Interviewer: The target is CheY: MTTKRILIIDDDDGVREIIQMCLEVAGGWEVITACCGSDGLDLAQKAQPDAILLDVMMPEMDGATTFKYLQANPETQHIPTILLTAKAKMSEKQQFIQLGVTGVITKPFEAMDLVNQIRTLLQWTE

The starting nanobody, numbered sequentially along its chain, is: QVQLVESGGGLVQPGGSLRLSCAASGFTFSRFLMTWVRQAPGKGPEWIADINSNGNIARDDSTKGRFTISRDNAKNTLYLQMTSLKPEDTALYYCTALRFFFGESDEPLEYRGPGTQVTVSS

In silico complex, binder last:
């Protein structure tokens, strides 16, 4: 069994810690974290995670810009990226999907729902 | 010397077609994320589509069925095939080239062309 590694990029310390615990305990995955877009870009290249969970609303460099930079780097453009957003409207979600992200997950979420959505979007069995 | 030069614009009737080109020089075209953007008078820039170094495409839903982005890395050229043109497609169309790579400098490399005008009018 190969343990998956997920990079969480989110500037909110509390949200980031909760997500990390959910993915480690309920998902059984290895988690690495970054507190901003620029640190997330660096860590994505260096650590080569199996997936990125990326918050949309961050200061200085938002999630959409961070994703564009991931796609502009040949060493990170292959990593599937799921956006986290508080915006639940269908038109807003479609805006993100058209950027080419693997999926969009709406906040707030329950721990098991988060893990199941990630498995579904990434087609992971474990 | 980095250069991006768009061509292929012009005046066209509604329902018509145009193929825009963006010729690149002075950088390693094949390693860049290439983007088409348009800007109509009095409006902000509007993203149309991009294509990464692997050929993966992301595009705006409003033009998805009418506009097709492609690239030819051997010719260092980006293309936008436009069909079923409407008056609301009238704009300055320009390309951008973006590369981000972690190293001693964390600055993204971004280049932008001057654009080519597309006017759709009866």
């Amino acid at each position: 069994m190969t343990t998956k590694r997920i990079l969480i990029i989110d500037d909110d310390d509390g949200v980031r810690e909760i997500i990390q615990m959910c993915l480690e305990v309920a998902g059984g995955w290895e988690v690495i974290t970054a507190c901003c877009g620029s640190d997330g870009l660096d860590l994505a290249q260096k650590a080569q995670p199996d997936a990125i969970l990326l918050d949309v609303m961050m200061p200085e460099m938002d999630g959409a810009t961070t994703f564009k930079y991931l796609q502009a780097n040949p060493e990170t453009q292959h990593i599937p990226t799921i956006l986290l957003t508080a915006k639940a409207k269908m038109s807003e979600k479609q805006q993100f999907i058209q950027l080419g992200v693997t999926g969009v997950i709406t906040k707030p979420f329950e721990a098991m729902d988060l893990v199941n959505q990630i498995r579904t979007l990434l087609q992971w069995t474990e | 010397q980095v250069q991006l030069v768009e061509s292929g614009g012009g005046l066209v009737q509604p329902g018509g077609s145009l193929r825009l080109s963006c010729a690149a020089s002075g950088f390693t075209f094949s390693r860049f994320l290439m983007t088409w953007v348009r800007q109509a008078p009095g409006k902000g820039p509007e993203w149309i589509a991009d294509i990464n170094s692997n050929g993966n495409i992301a595009r705006d839903d409003s033009t998805k069925g009418r506009f097709t982005i492609s690239r030819d890395n051997a010719k260092n050229t980006l293309y936008l095939q436009m069909t079923s043109l409407k008056p609301e497609d009238t704009a300055l169309y320009y390309c951008t080239a973006l590369r981000f790579f972690f190293g001693e400098s964390d600055e993204p490399l971004e280049y932008r062309g001057p654009g080519t005008q597309v006017t759709v009018s009866s």

Designer: Every structure and outcome here is a computed prediction about the interface, not a measurement.

Interviewer: Is binding lost with the nanobody edits S53→N and L98→Y?

Designer: Yes, predicted binding declines. In the starting parent, S53 in CDR2 hydrogen-bonds to CheY's Q77, and L98 in CDR3 rests against CheY's K68, Y69 and A72. The mutant cannot be placed reliably. Either larger side chain might crowd its site.

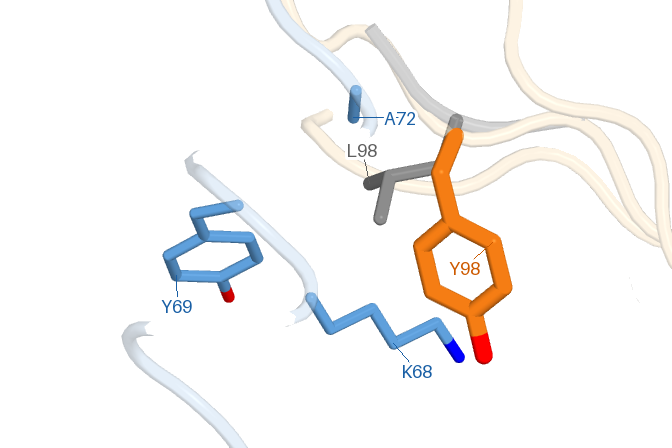
L98→Y overlaid on the parent's pose near CheY's K68, Y69 and A72, with the old side chain gray, the new orange and target residues blue. Throughout, dashed lines are the polar contacts of just the one model drawn; the discussion ignores those that don't recur across predictions.

Interviewer: With N54→Q and F100→I, would the binder hold on more firmly?

Designer: No, less firmly, the prediction says. N54 hydrogen-bonds to CheY's Q77, while F100 lies against CheY's L41 and Y69 and makes backbone hydrogen bonds to its A72 and N73. No dependable pose emerges, so the longer amide and the missing ring are both suspects.

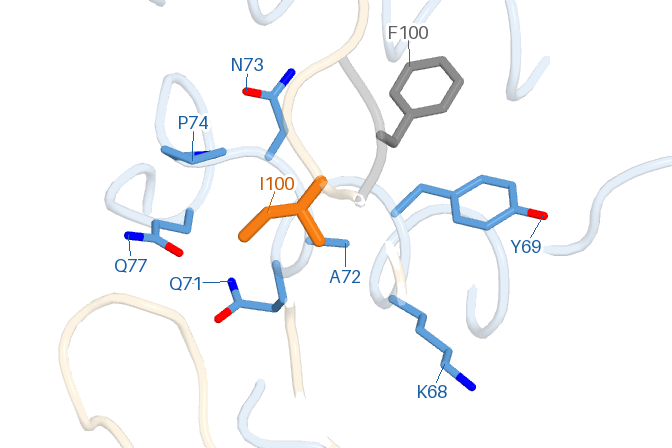
F100→I overlaid on the parent's pose near CheY's Y69, A72 and N73.

Interviewer: Would L33→M with R59→K make a stronger or weaker binder?

Designer: Weaker, as modelled. L33 in CDR1 sits against CheY's A72, whereas R59 in CDR2 only grazes CheY's Q98. Both edits are chemically mild, yet the mutant's placement is uncertain, and their effects cannot be separated.

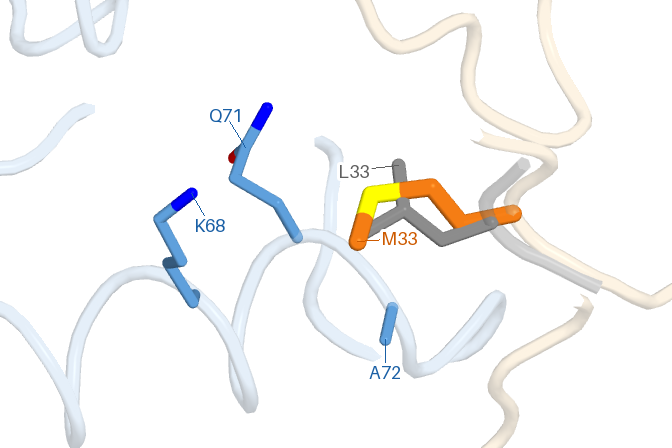
L33→M beside CheY's K68, Q71 and A72.

Interviewer: Does R31→G cost any binding?

Designer: No, predicted binding improves, and this mutant becomes the parent. Arginine or glycine, this CDR1 position hardly meets CheY's A72 and P74. Elsewhere, the binder's R59 gains a backbone-to-backbone hydrogen bond with CheY's Q98. Glycine may let the binder settle differently, but its own contacts don't explain the gain.

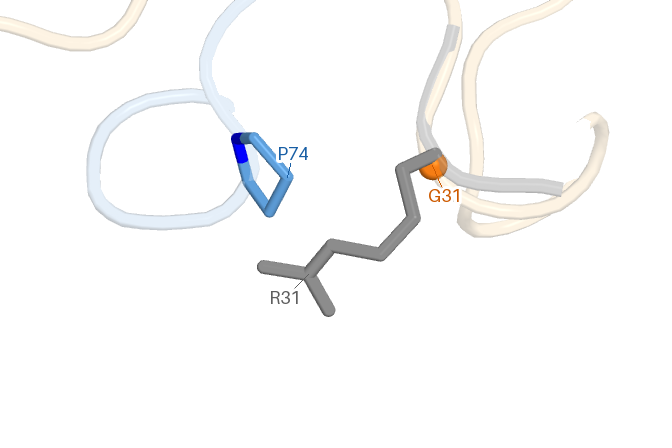
R31→G beside CheY's P74.

Interviewer: Would L33→E give a firmer hold?

Designer: No, a far looser one is predicted, with no trustworthy pose. In this parent, L33 contacts CheY's K68 and A72. Despite the nearby lysine, tucking a carboxylate against alanine's methyl group probably costs too much lost hydration.

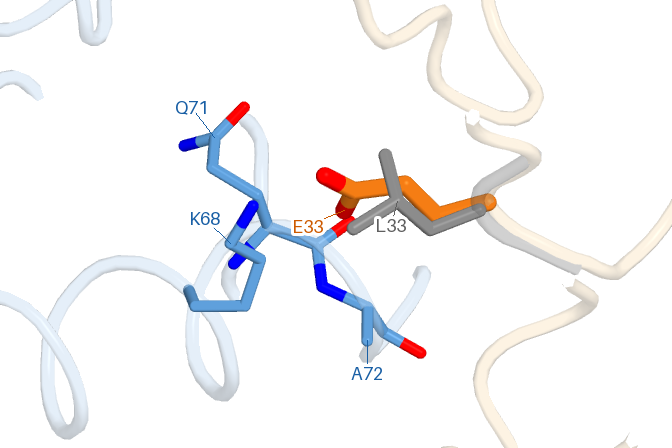
L33→E overlaid on the parent's pose near CheY's K68, Q71 and A72.

Interviewer: Stronger or weaker with F100→Y and D106→R?

Designer: Far stronger in the prediction, and both edits carry forward. D106 in CDR3 has no consistent partner, but R106 forms salt bridges with D39 and D42 on a CheY helix. Y100 keeps the ring's contacts with CheY's L41 and Y69 and the backbone bond to its A72. The binder's F101 leaves CheY's E75, and F102 trades a backbone bond to CheY's Q45 for packing. Charge pairing plausibly drives the gain, though neither edit appears alone.

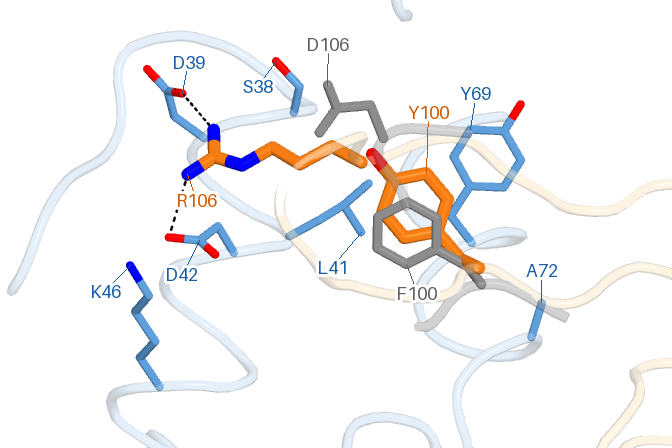
F100→Y and D106→R beside CheY's D39, L41, D42, Y69 and A72.

Interviewer: Is binding lost with S53→Y?

Designer: Yes, computed binding falls sharply, and the pose becomes uncertain. Serine's small hydroxyl-bearing side chain bonds to CheY's Q77. Tyrosine carries its hydroxyl much farther out, on a ring that may not fit.

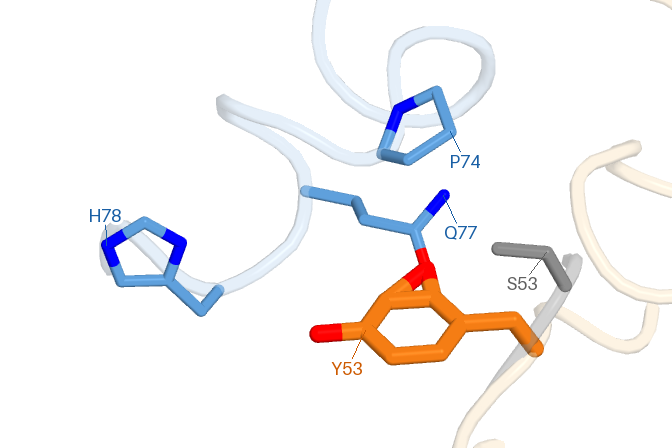
S53→Y beside CheY's P74, Q77 and H78.

Interviewer: Would the binder grip more tightly with L33→V and S53→E?

Designer: No, it is expected to grip far less tightly. The parent's L33 touches CheY's Q71 and A72, and S53 bonds to CheY's Q77. Valine may fall short, or glutamate may be too long, but without a reliable pose these are guesses.

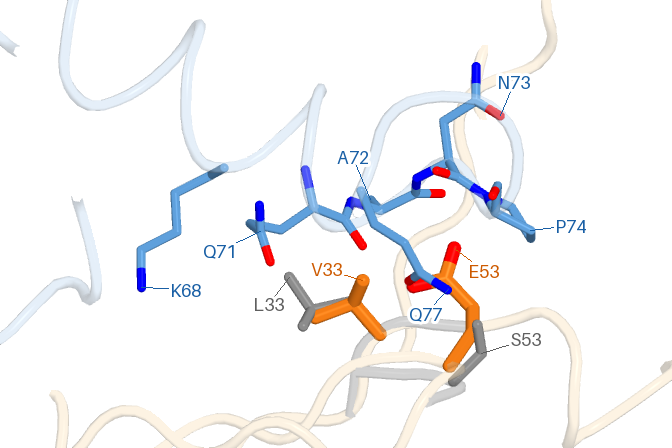
L33→V and S53→E overlaid on the parent's pose near CheY's Q71, A72 and Q77.

Interviewer: Would you call the N52→D mutant stronger or weaker?

Designer: Much weaker, by prediction. N52 in CDR2 hydrogen-bonds to CheY's Q71 and leans on its Q77, while the mutant has no convincing placement. Aspartate is nearly the same shape, which suggests that the site needs the amide's hydrogen-bond donor or rejects negative charge.

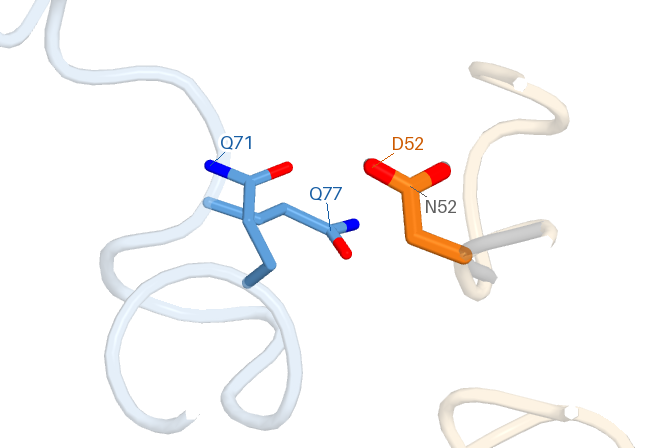
N52→D overlaid on the parent's pose near CheY's Q71 and Q77.

Interviewer: Does binding suffer with N56→R and F102→S?

Designer: No, modelled binding improves, making this the parent. N56 in CDR2 has no lasting contact, whereas R56 lies against CheY's Q71 and hydrogen-bonds to it. S102 gives up phenylalanine's packing against CheY's L41, Q45 and N73, but still touches the target's D42 and hydrogen-bonds to Q45. The binder's G103 adds a backbone bond to D42. The new polar contacts may outweigh the lost packing, with either edit or both responsible.

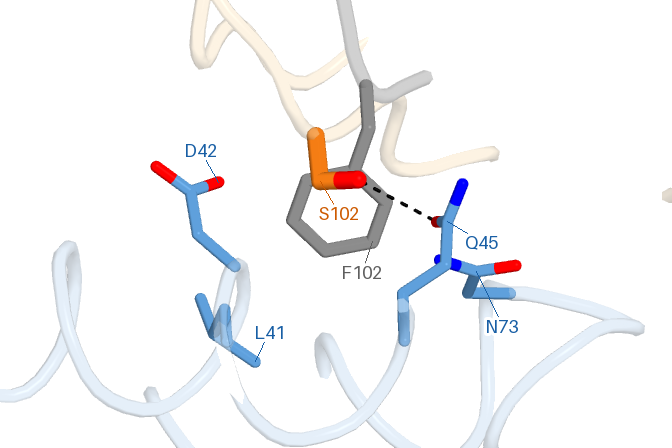
F102→S beside CheY's L41, D42, Q45 and N73.

Interviewer: With R106→H, would it hold on more firmly?

Designer: No, about as firmly in the prediction, so the parent keeps arginine. R106 touches CheY's S38 and forms salt bridges with its D39 and D42. H106 instead packs against D42 and hydrogen-bonds to it, and the binder's S102 moves its hydrogen bond from Q45 to D42. These bonds apparently compensate, so the salt bridges don't seem essential.

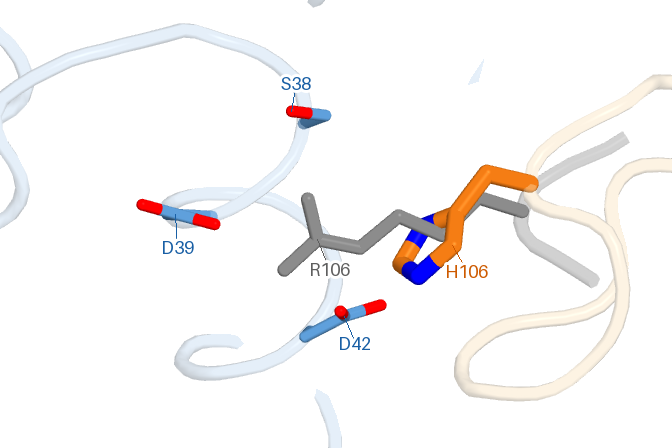
R106→H beside CheY's S38, D39 and D42.

Interviewer: Is the binder stronger or weaker with R99→G and P108→K?

Designer: Far weaker, as computed. R99 rests on CheY's P74, while G99 merely brushes the target's A72. K108 meets CheY's Y69, as proline does. The binder's G103 loses its bond to CheY's D42, although R106 gains packing there. Adding glycine and removing proline could each loosen CDR3.

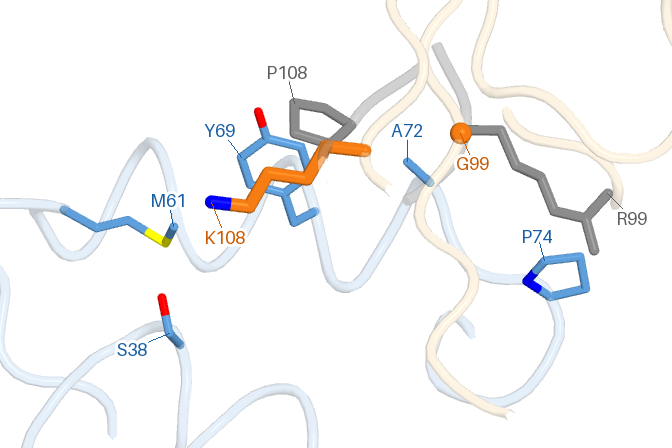
P108→K and R99→G beside CheY's Y69, A72 and P74.

Interviewer: Is binding lost with N54→L and S102→E?

Designer: Yes, predicted binding drops steeply. L54 touches CheY's Q77 and H78 but loses asparagine's hydrogen bond to Q77. E102 contacts CheY's D42 and Q45, but loses serine's bond to Q45 and brings negative charge close to D42. Missing bonds and repulsion could both contribute.

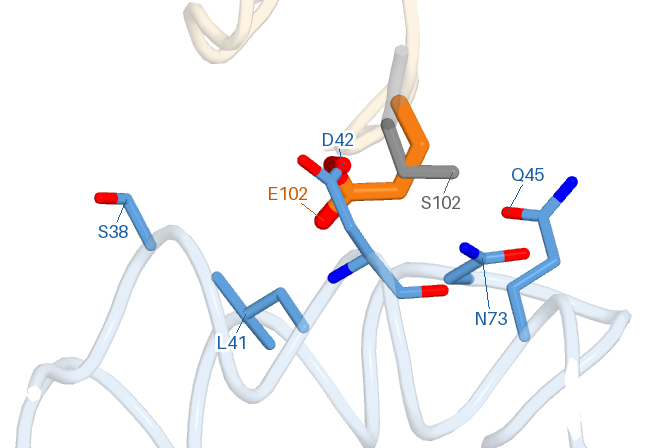
S102→E beside CheY's D42 and Q45.

Interviewer: Would L33→Y with L98→S tighten the hold?

Designer: No, the modelled hold is far weaker, with no clear pose. Both leucines meet CheY's A72, and L98 also covers its K68 and Y69. Tyrosine may overfill this shared patch, while serine may leave a gap.

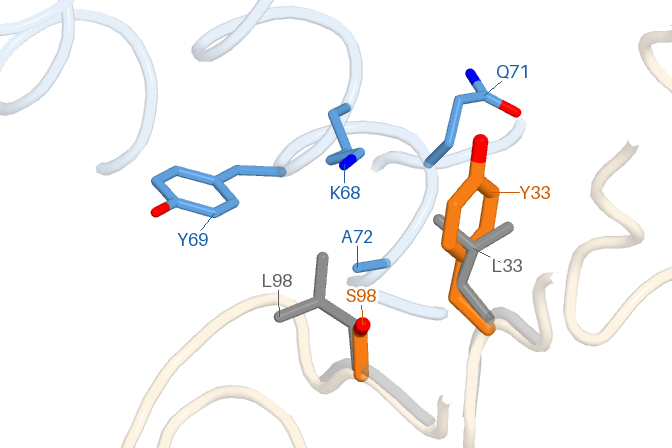
L33→Y and L98→S overlaid on the parent's pose near CheY's K68, Y69 and A72.

Interviewer: And R56→Y with R99→Q, stronger or weaker?

Designer: Predicted to be weaker. Y56 exchanges arginine's contacts with CheY's Q71 for packing and a hydrogen bond at the backbone of CheY's G100. Q99 scarcely reaches CheY's P74, where arginine rests. The binder's L33, Y100 and F101 gain contacts, but S102 and G103 lose their bonds to CheY's Q45 and D42, which may tip the balance.

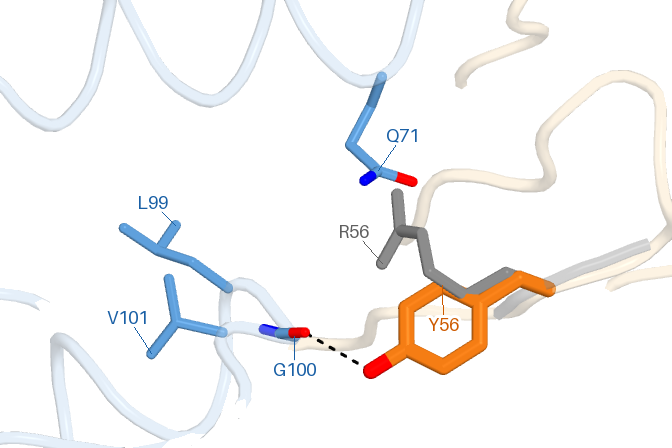
R56→Y beside CheY's Q71, L99 and G100.

Interviewer: Which design comes out best overall?

Designer: The one carrying R31→G, N56→R, F100→Y, F102→S and D106→R. It has a confidently modelled interface and is predicted to bind far better than the start: QVQLVESGGGLVQPGGSLRLSCAASGFTFSGFLMTWVRQAPGKGPEWIADINSNGRIARDDSTKGRFTISRDNAKNTLYLQMTSLKPEDTALYYCTALRYFSGESREPLEYRGPGTQVTVSS

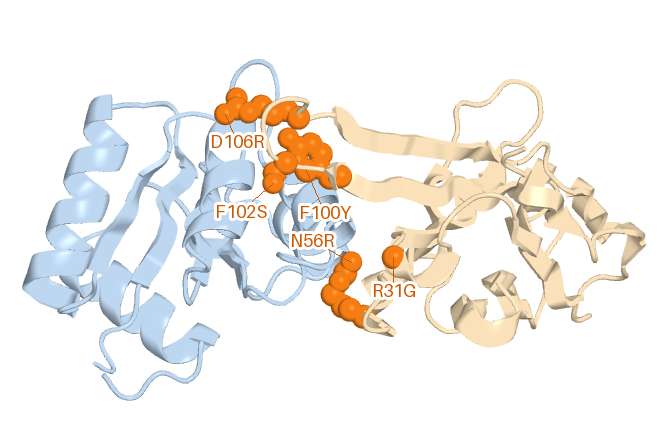
The whole final complex, with CheY pale blue, the binder pale orange and side chains that differ from the start as orange spheres.

Interviewer: What does CheY want from a binder?

Designer: The predictions favor compact, neutral hydrogen-bonding residues at binder positions 52 to 54, facing CheY's Q71 and Q77, with R56 also reaching Q71. They favor leucines at 33 and 98 around CheY's A72, and an aromatic ring at 100 against its L41 and Y69. Near CheY's acidic D39 and D42, they favor donors: arginine or histidine at 106, and serine at 102. Glycine suits peripheral position 31. The binder's W47, A58, D60 and D61 meet CheY's Q98 and L99, but no mutant probes them.

The predictions disfavor acidic residues at 33 and 52, and bulk at 53. On the less certain evidence of paired edits, also avoid negative charge at 53 or 102, losing the hydrogen bond at 54, and replacing R99 and P108 together.